# Mutating a nanobody against the Jg2784 protein

The target was the Jg2784 protein from Ditrysia, a group of moths and butterflies; the sequence used may represent a single domain. Its site consisted of helices and adjoining loops. All structures and outcomes here are computational predictions, and none came from an assay.

Target: MWRRTAQAELFRQWQGRLEAPSAGQRTIEAIRPVLQQWVKRKHGTLTFHLAQVLSGHGCFGRYLFKVAGREPTEVCHECGCATDTAQHTLADCPKWAESRKALVATVGQDLSLPAVVRAMVGSDRSWEAVVSFCEDVMVQKELAERLREDDVDSNPLRRRRVGRRQLAHNRRLPP

Starting nanobody: DVQLVESGGGLVQPGGSLRLSCAASESSISDYFMAWYRQGPGEQRELVAVIDPGGSTGYADSVKGRFTISRDNAKNMVYLLMSNLRPEDTAVYYCNRLGDGPWGQGTQVTVSS

Predicted complex (target, then binder):
Amino acid sequence: MWRRTAQAELFRQWQGRLEAPSAGQRTIEAIRPVLQQWVKRKHGTLTFHLAQVLSGHGCFGRYLFKVAGREPTEVCHECGCATDTAQHTLADCPKWAESRKALVATVGQDLSLPAVVRAMVGSDRSWEAVVSFCEDVMVQKELAERLREDDVDSNPLRRRRVGRRQLAHNRRLPP
Amino acid sequence: DVQLVESGGGLVQPGGSLRLSCAASESSISDYFMAWYRQGPGEQRELVAVIDPGGSTGYADSVKGRFTISRDNAKNMVYLLMSNLRPEDTAVYYCNRLGDGPWGQGTQVTVSS
């Protein structure tokens, strides 16, 4: 018993020194209790923005500050919260309160990642509600982040004339 | 501590196909979301495809319909089948546990006429 606990603690300390390593681990911890159901499900498309929300690797202040080095702080530019995480965006940020109403109506009040994952595997309707929320919110966060980096609101045409297959914001987001 | 080694890159003409492989060792990847990222010249690394533990997939718009991610958990492998390749697909390609470092060396794909 104590051997496993000591090994887990040592591993956690090592990972903490290297980067913000919990993103992939947090996703696994949420899915593991329903892993068989996740694997055998017959509904639900995994989308880019869904994957970013589930992992925390996306347009979130914490990720952009700690991992990408693109922001000076972890602050949420939408609401001023000190630490903008995927969980903050999903459950708490008041900017997304209207979008969140539809989510809560479908998946329930508990928007913790484990609870959301359980709801997603439990019904197609819940899965689609989460996907719709992720798409709506993440597209807006990505656009706002790009506008802040350009600091030129009067020049949206410059973004359209860049001529890339994707919007210019893909260049600014970490992998 | 997972070790990821990408291979299968090369020089190919526009419209061609390549199949990339990602061999994982020292840890099982079976329970993890796996992803392919790419980094073009002078660009930041971008996510192009994801696959969950059950085999469900998601793709960036720029590659949807042309790229296929797959996995073989028994062999601890992830693959990226790239077809109808374009010059803008030129990049170093990396696999990863959805951005959870460390990164491998990557494999270079060059699409040039």

Residues are numbered sequentially along each chain, without an antibody numbering scheme. Each candidate was made from the working design, the best so far, and compared with it.

## Candidate 1: p.Phe33Val/p.Gly58His

The binder's Phe33, in CDR1, packed against target Thr27, Ile31, Trp38, Leu46 and Leu54. Its Gly58, in CDR2, grazed target Leu46 and Phe48. With this pair, predicted binding fell sharply, and no reliable pose emerged. Valine may have left a hydrophobic hollow underfilled, but the two effects could not be separated.

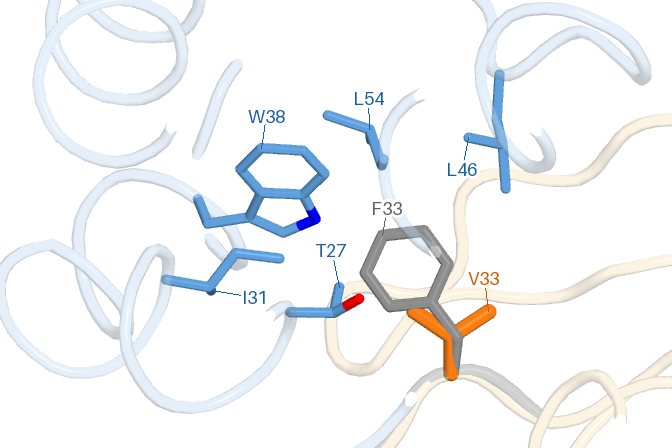
The p.Phe33Val mutation overlaid on the earlier pose near Ile31, Trp38 and Leu46, with the old side chain gray, the new one orange and target residues blue. Here and below, any dashes link polar atoms that lie close in one sampled model; the text goes by what most predictions agree on, which may be fewer bonds.

## Candidate 2: p.Leu98Gln

Leu98, in the binder's CDR3, rested on target Ser55. The mutation was a probable impairment, and a large one, leaving the pose uncertain. A polar amide may have been costly to bury where leucine had fitted.

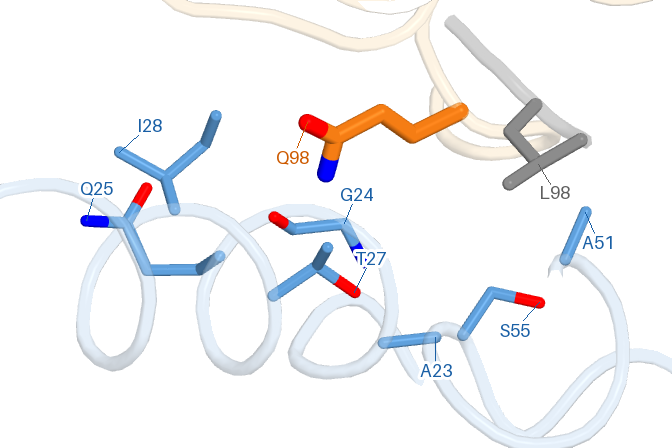
The p.Leu98Gln mutation overlaid on the earlier pose near target Ala51 and Ser55.

## Candidate 3: p.Val50Asp/p.Asp100Gly

Binder Val50, in CDR2, touched target Leu46 and Ala51, while Asp100, in CDR3, lay against target Gly24. The computed verdict was strongly unfavorable, with no dependable pose. A carboxylate among nonpolar side chains was a plausible cause, although glycine could also have loosened CDR3.

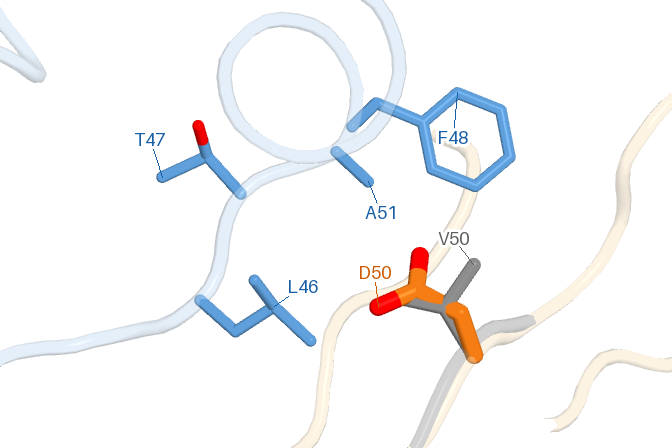
The p.Val50Asp mutation overlaid on the earlier pose near target Leu46, Phe48 and Ala51.

## Candidate 4: p.Val50Ile/p.Gly99Met

Binder Val50 sat against target Leu46 and Ala51, and Gly99, in CDR3, only brushed target His57. When these mutations were introduced, the modelled complex was tighter, and it became the working design. The pose shifted, with Ile50 meeting target Phe48 and Ala51 and Met99 reaching Gly24. Added hydrophobic packing probably helped, though neither mutation could be credited alone.

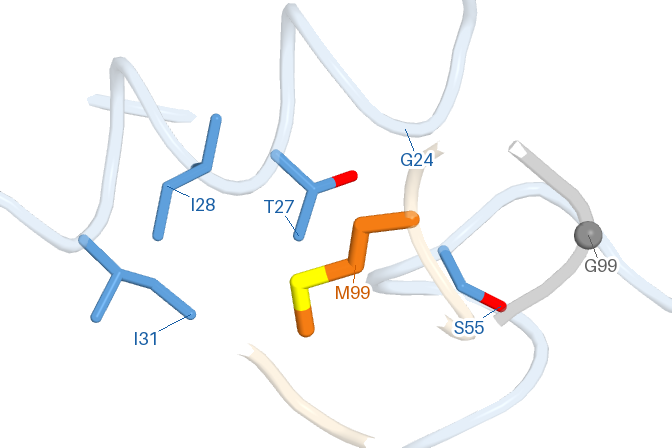
The p.Gly99Met mutation near target Gly24, Thr27 and Ile28, with the old binder overlaid on the new pose.

## Candidate 5: p.Ser56Val

In the new working design, CDR2 residue Ser56 contacted target Leu46. Predicted binding dropped steeply with valine, and no pose could be trusted. The contact with leucine did not explain this; the loop may have needed a small or polar residue.

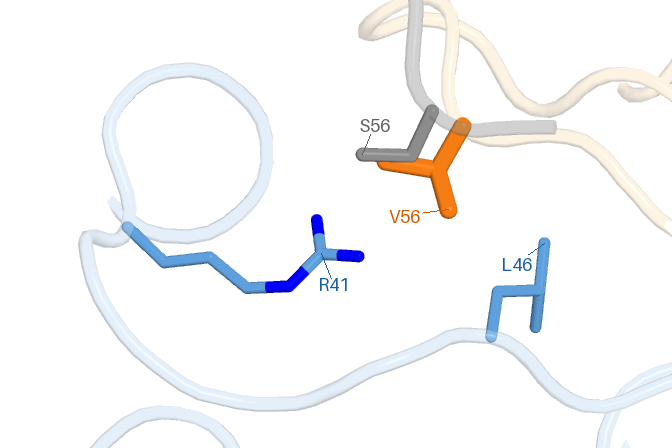
The p.Ser56Val mutation near target Arg41 and Leu46.

## Candidate 6: p.Asp100Arg

Binder Asp100 now made only glancing contact with target Ser22 and Gly24. Arginine was a probable severe impairment and gave no settled pose. Such light contacts offered little explanation, though the reversed charge or greater length may have mattered.

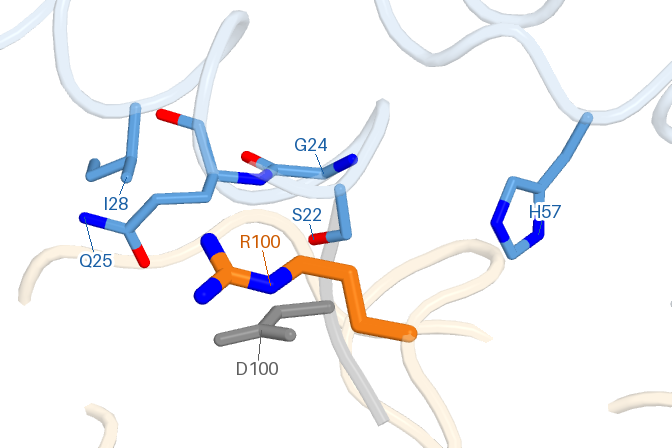
The p.Asp100Arg mutation overlaid on the earlier pose near target Ser22, Gly24 and His57.

## Candidate 7: p.Leu98Gln

Binder Leu98 now packed against target Ser55 and His57, with a backbone hydrogen bond to the latter. In this setting, the predicted verdict on glutamine was again very unfavorable, and the pose was unresolved. Glutamine retains the same backbone groups, so the loss of leucine's nonpolar shape was the likelier cause.

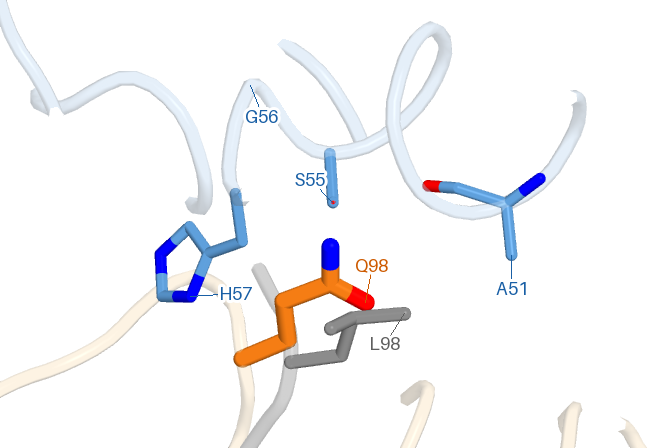
The p.Leu98Gln mutation overlaid on the earlier pose near target Ser55 and His57.

## Candidate 8: p.Asp52His/p.Met99Phe

Asp52, in the binder's CDR2, hydrogen-bonded to target Trp38, formed a salt bridge with Arg41 and touched Leu46. Binder Met99 lay on target Gly24. With both mutations, the complex was predicted to be far weaker and lacked a credible pose. Histidine removed the negative charge facing Arg41, but phenylalanine could have been equally responsible.

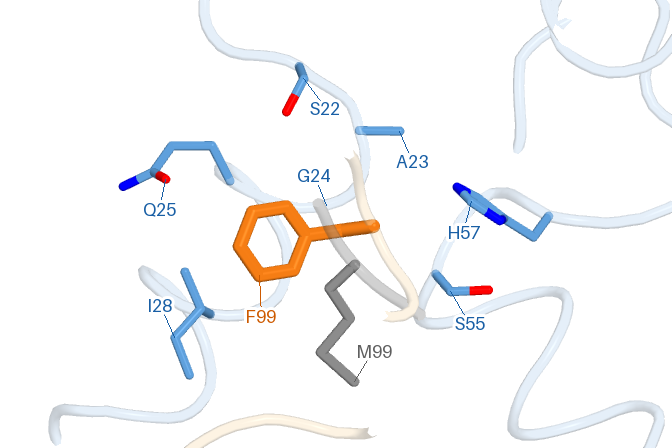
The p.Met99Phe mutation overlaid on the earlier pose near target Gly24, Ile28 and Ser55.

## Candidate 9: p.Phe33Ile/p.Leu98Ile

Binder Phe33 nestled against target Ile31, Trp38 and Leu46, and Leu98 against Ser55 and His57. Computed binding declined greatly, without a reliable pose. Both positions remained hydrophobic, suggesting that shape mattered at one or both.

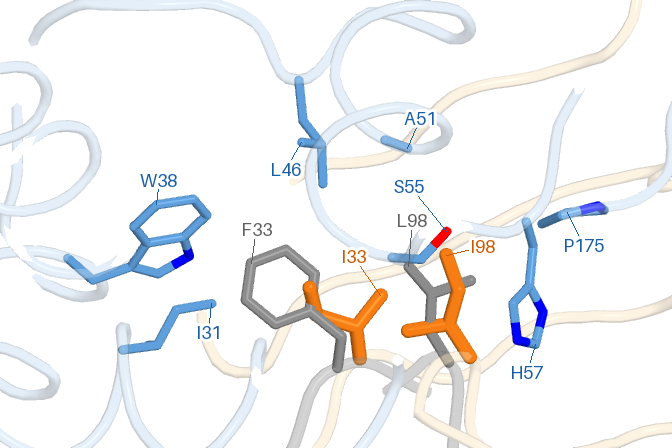
The p.Phe33Ile/p.Leu98Ile mutations near target Ile31, Trp38, Leu46, Ser55 and His57.

## Candidate 10: p.Met99Phe

This mutation alone replaced the binder methionine lying on target Gly24. It was a probable major impairment. The pose shifted, and Phe99 touched target Gly24, Thr27, Ile28 and Ser55. The broader contact did not account for the loss; perhaps the rigid ring displaced the binder where flexible methionine could adapt.

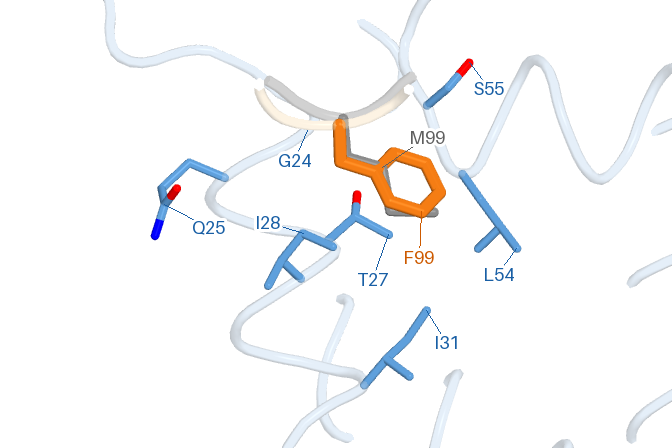
The p.Met99Phe mutation near target Gly24, Thr27, Ile28 and Ser55.

## Candidate 11: p.Phe33His

Histidine replaced the binder ring that packed on target Ile31, Trp38 and Leu46. The modelled verdict was strongly unfavorable, and the binder could not be placed with confidence. Although aromatic, histidine is smaller and more polar, which probably suited these neighbors poorly.

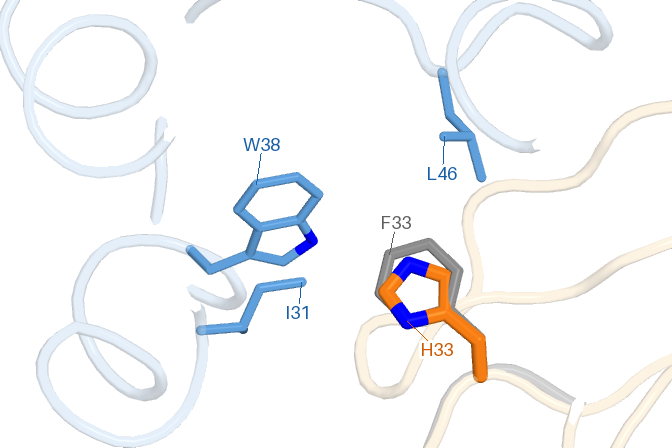
The p.Phe33His mutation overlaid on the earlier pose near target Ile31, Trp38 and Leu46.

## Candidate 12: p.Phe33Gln

Here a flexible amide took the place of Phe33 against the same hydrophobic trio. When it was introduced, the predicted complex was much weaker, with no dependable pose. These largely nonpolar surroundings presumably offered little to replace the amide's hydrogen bonds with water.

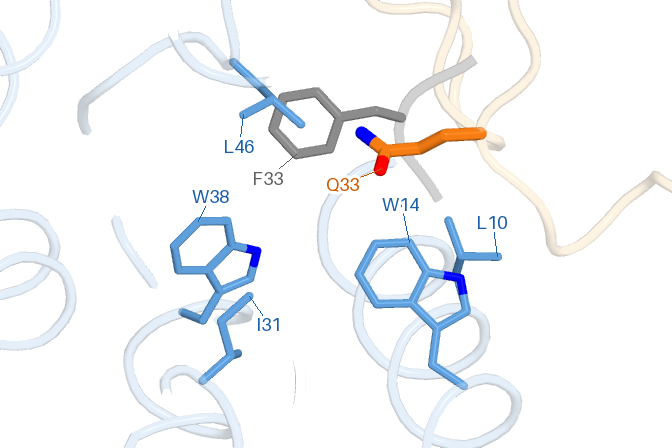
The p.Phe33Gln mutation near target Ile31, Trp38 and Leu46.

## Candidate 13: p.Phe33Asp

Aspartate substituted a short, charged side chain for the ring contacting target Ile31, Trp38 and Leu46. Expected binding went down sharply, and the pose was again uncertain. The mutation probably both sacrificed packing and imposed the cost of burying a charge.

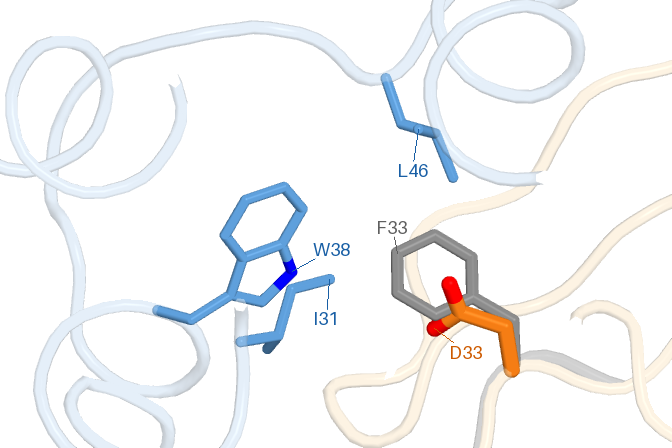
The p.Phe33Asp mutation overlaid on the earlier pose near target Ile31, Trp38 and Leu46.

## Candidate 14: p.Phe33Ile

Isoleucine, this time alone, replaced Phe33 at target Ile31, Trp38 and Leu46. The result was a probable large impairment. Ile33 still touched Ile31 and Leu46 but no longer reached Trp38. Together with the other substitutions here, this suggested that the site needed a side chain both large and nonpolar.

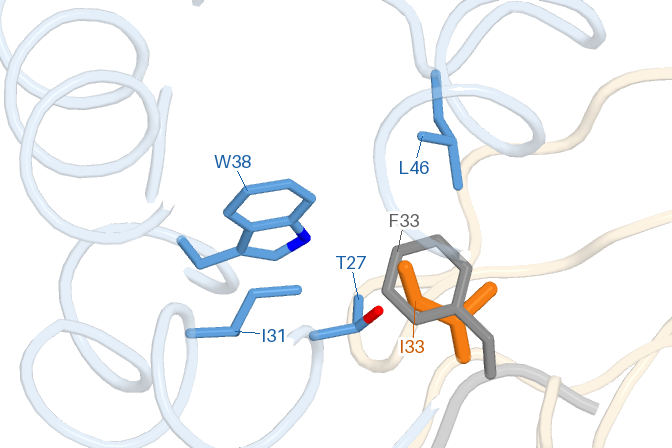
The p.Phe33Ile mutation near target Ile31, Trp38 and Leu46.

## Candidate 15: p.Gly54Lys

Gly54, in the binder's CDR2, lay just within reach of target Val39. The predicted verdict on lysine was favorable, and this candidate became the working design. In a shifted pose, Lys54 packed against target Val39 and Arg41 and hydrogen-bonded to the backbone of both. Its amino group probably engaged carbonyl oxygens at the helix end, which would explain how a positive charge prospered beside an arginine.

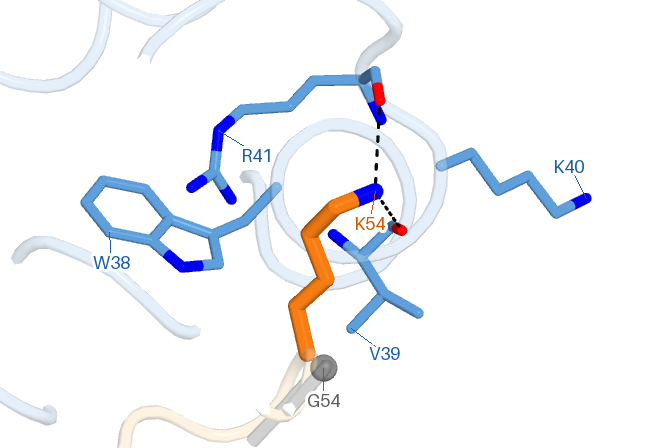
The p.Gly54Lys mutation near target Val39, Lys40 and Arg41.

## Candidate 16: p.Asp52Glu/p.Gly58Asn

Binder Asp52 retained its hydrogen bond to target Trp38, salt bridge to Arg41 and contact with Leu46, while Gly58 skimmed Leu46 and Phe48. With the pair introduced, the computed complex was far weaker, and no convincing pose appeared. Glutamate kept the charge but may have been too long, or asparagine may have fitted its nonpolar neighbors badly.

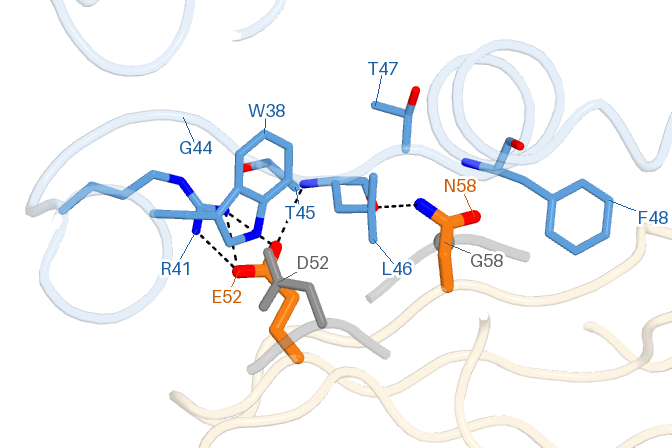
The p.Asp52Glu/p.Gly58Asn mutations near target Trp38, Arg41, Leu46 and Phe48.

## Candidate 17: p.Gly58Pro

Proline replaced the binder glycine that scarcely met target Leu46 and Phe48. Predicted binding rose, and the mutation was kept. The pose shifted, with Pro58 packing against target Leu46, Thr47 and Phe48. Binder Tyr32 gained a hydrogen bond to target Arg32. In exchange, binder Asp31 and Asp52 lost their salt bridges to Arg32 and Arg41, respectively, and Ile50 left Ala51. A compact nonpolar ring and a stiffer backbone apparently outweighed those losses.

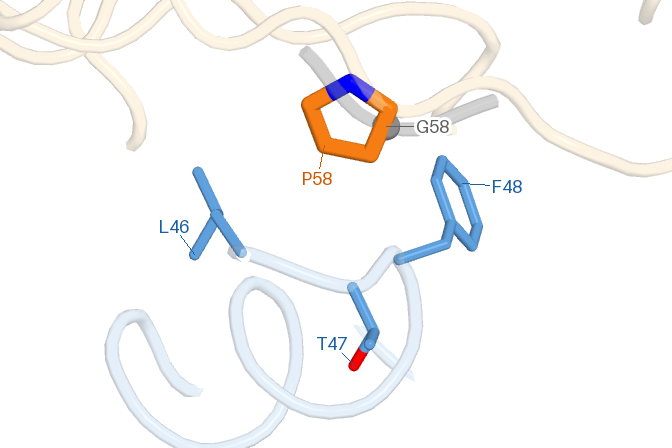
The p.Gly58Pro mutation near target Leu46, Thr47 and Phe48.

## The final design: p.Val50Ile/p.Gly54Lys/p.Gly58Pro/p.Gly99Met

Candidate 17 was the best overall. It was predicted to bind far better than the starting nanobody, with a confidently modelled interface.

Final sequence: DVQLVESGGGLVQPGGSLRLSCAASESSISDYFMAWYRQGPGEQRELVAIIDPKGSTPYADSVKGRFTISRDNAKNMVYLLMSNLRPEDTAVYYCNRLMDGPWGQGTQVTVSS

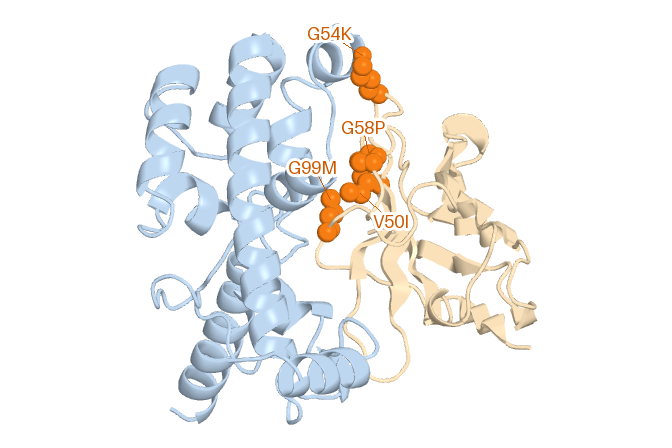
The final complex, with the target pale blue, the binder pale orange and side chains that differ from the start as orange spheres.

## What the predictions favor

The predictions favored a hydrophobic center, with binder Phe33 against target Ile31, Trp38 and Leu46, and binder Leu98 against Ser55. Target Phe48 was covered by binder Leu47, Ile50, Pro58 and Ala60, consistent with a preference for compact nonpolar side chains. The benefit of Ile50 remained inseparable from that of Met99, which made no notable target contact in the final model.

Around this center, the models favored lysine at binder position 54 to reach the backbone of target Val39 and Arg41. They also supported keeping small Ser56 beside Leu46, Asp100 hydrogen-bonded to His57, and Asp52 hydrogen-bonded to Trp38, although Asp52 was only ever changed alongside another residue.

They argued against smaller or polar residues at position 33, glutamine at 98, valine at 56, phenylalanine at 99 and arginine at 100. Aspartate at 50, histidine or glutamate at 52, histidine or asparagine at 58, isoleucine at 98 and glycine at 100 were suspect only as members of unfavorable pairs. Overall, the predictions favored preserving the central packing and extending it with side chains matched to the nearby surface in both shape and chemistry.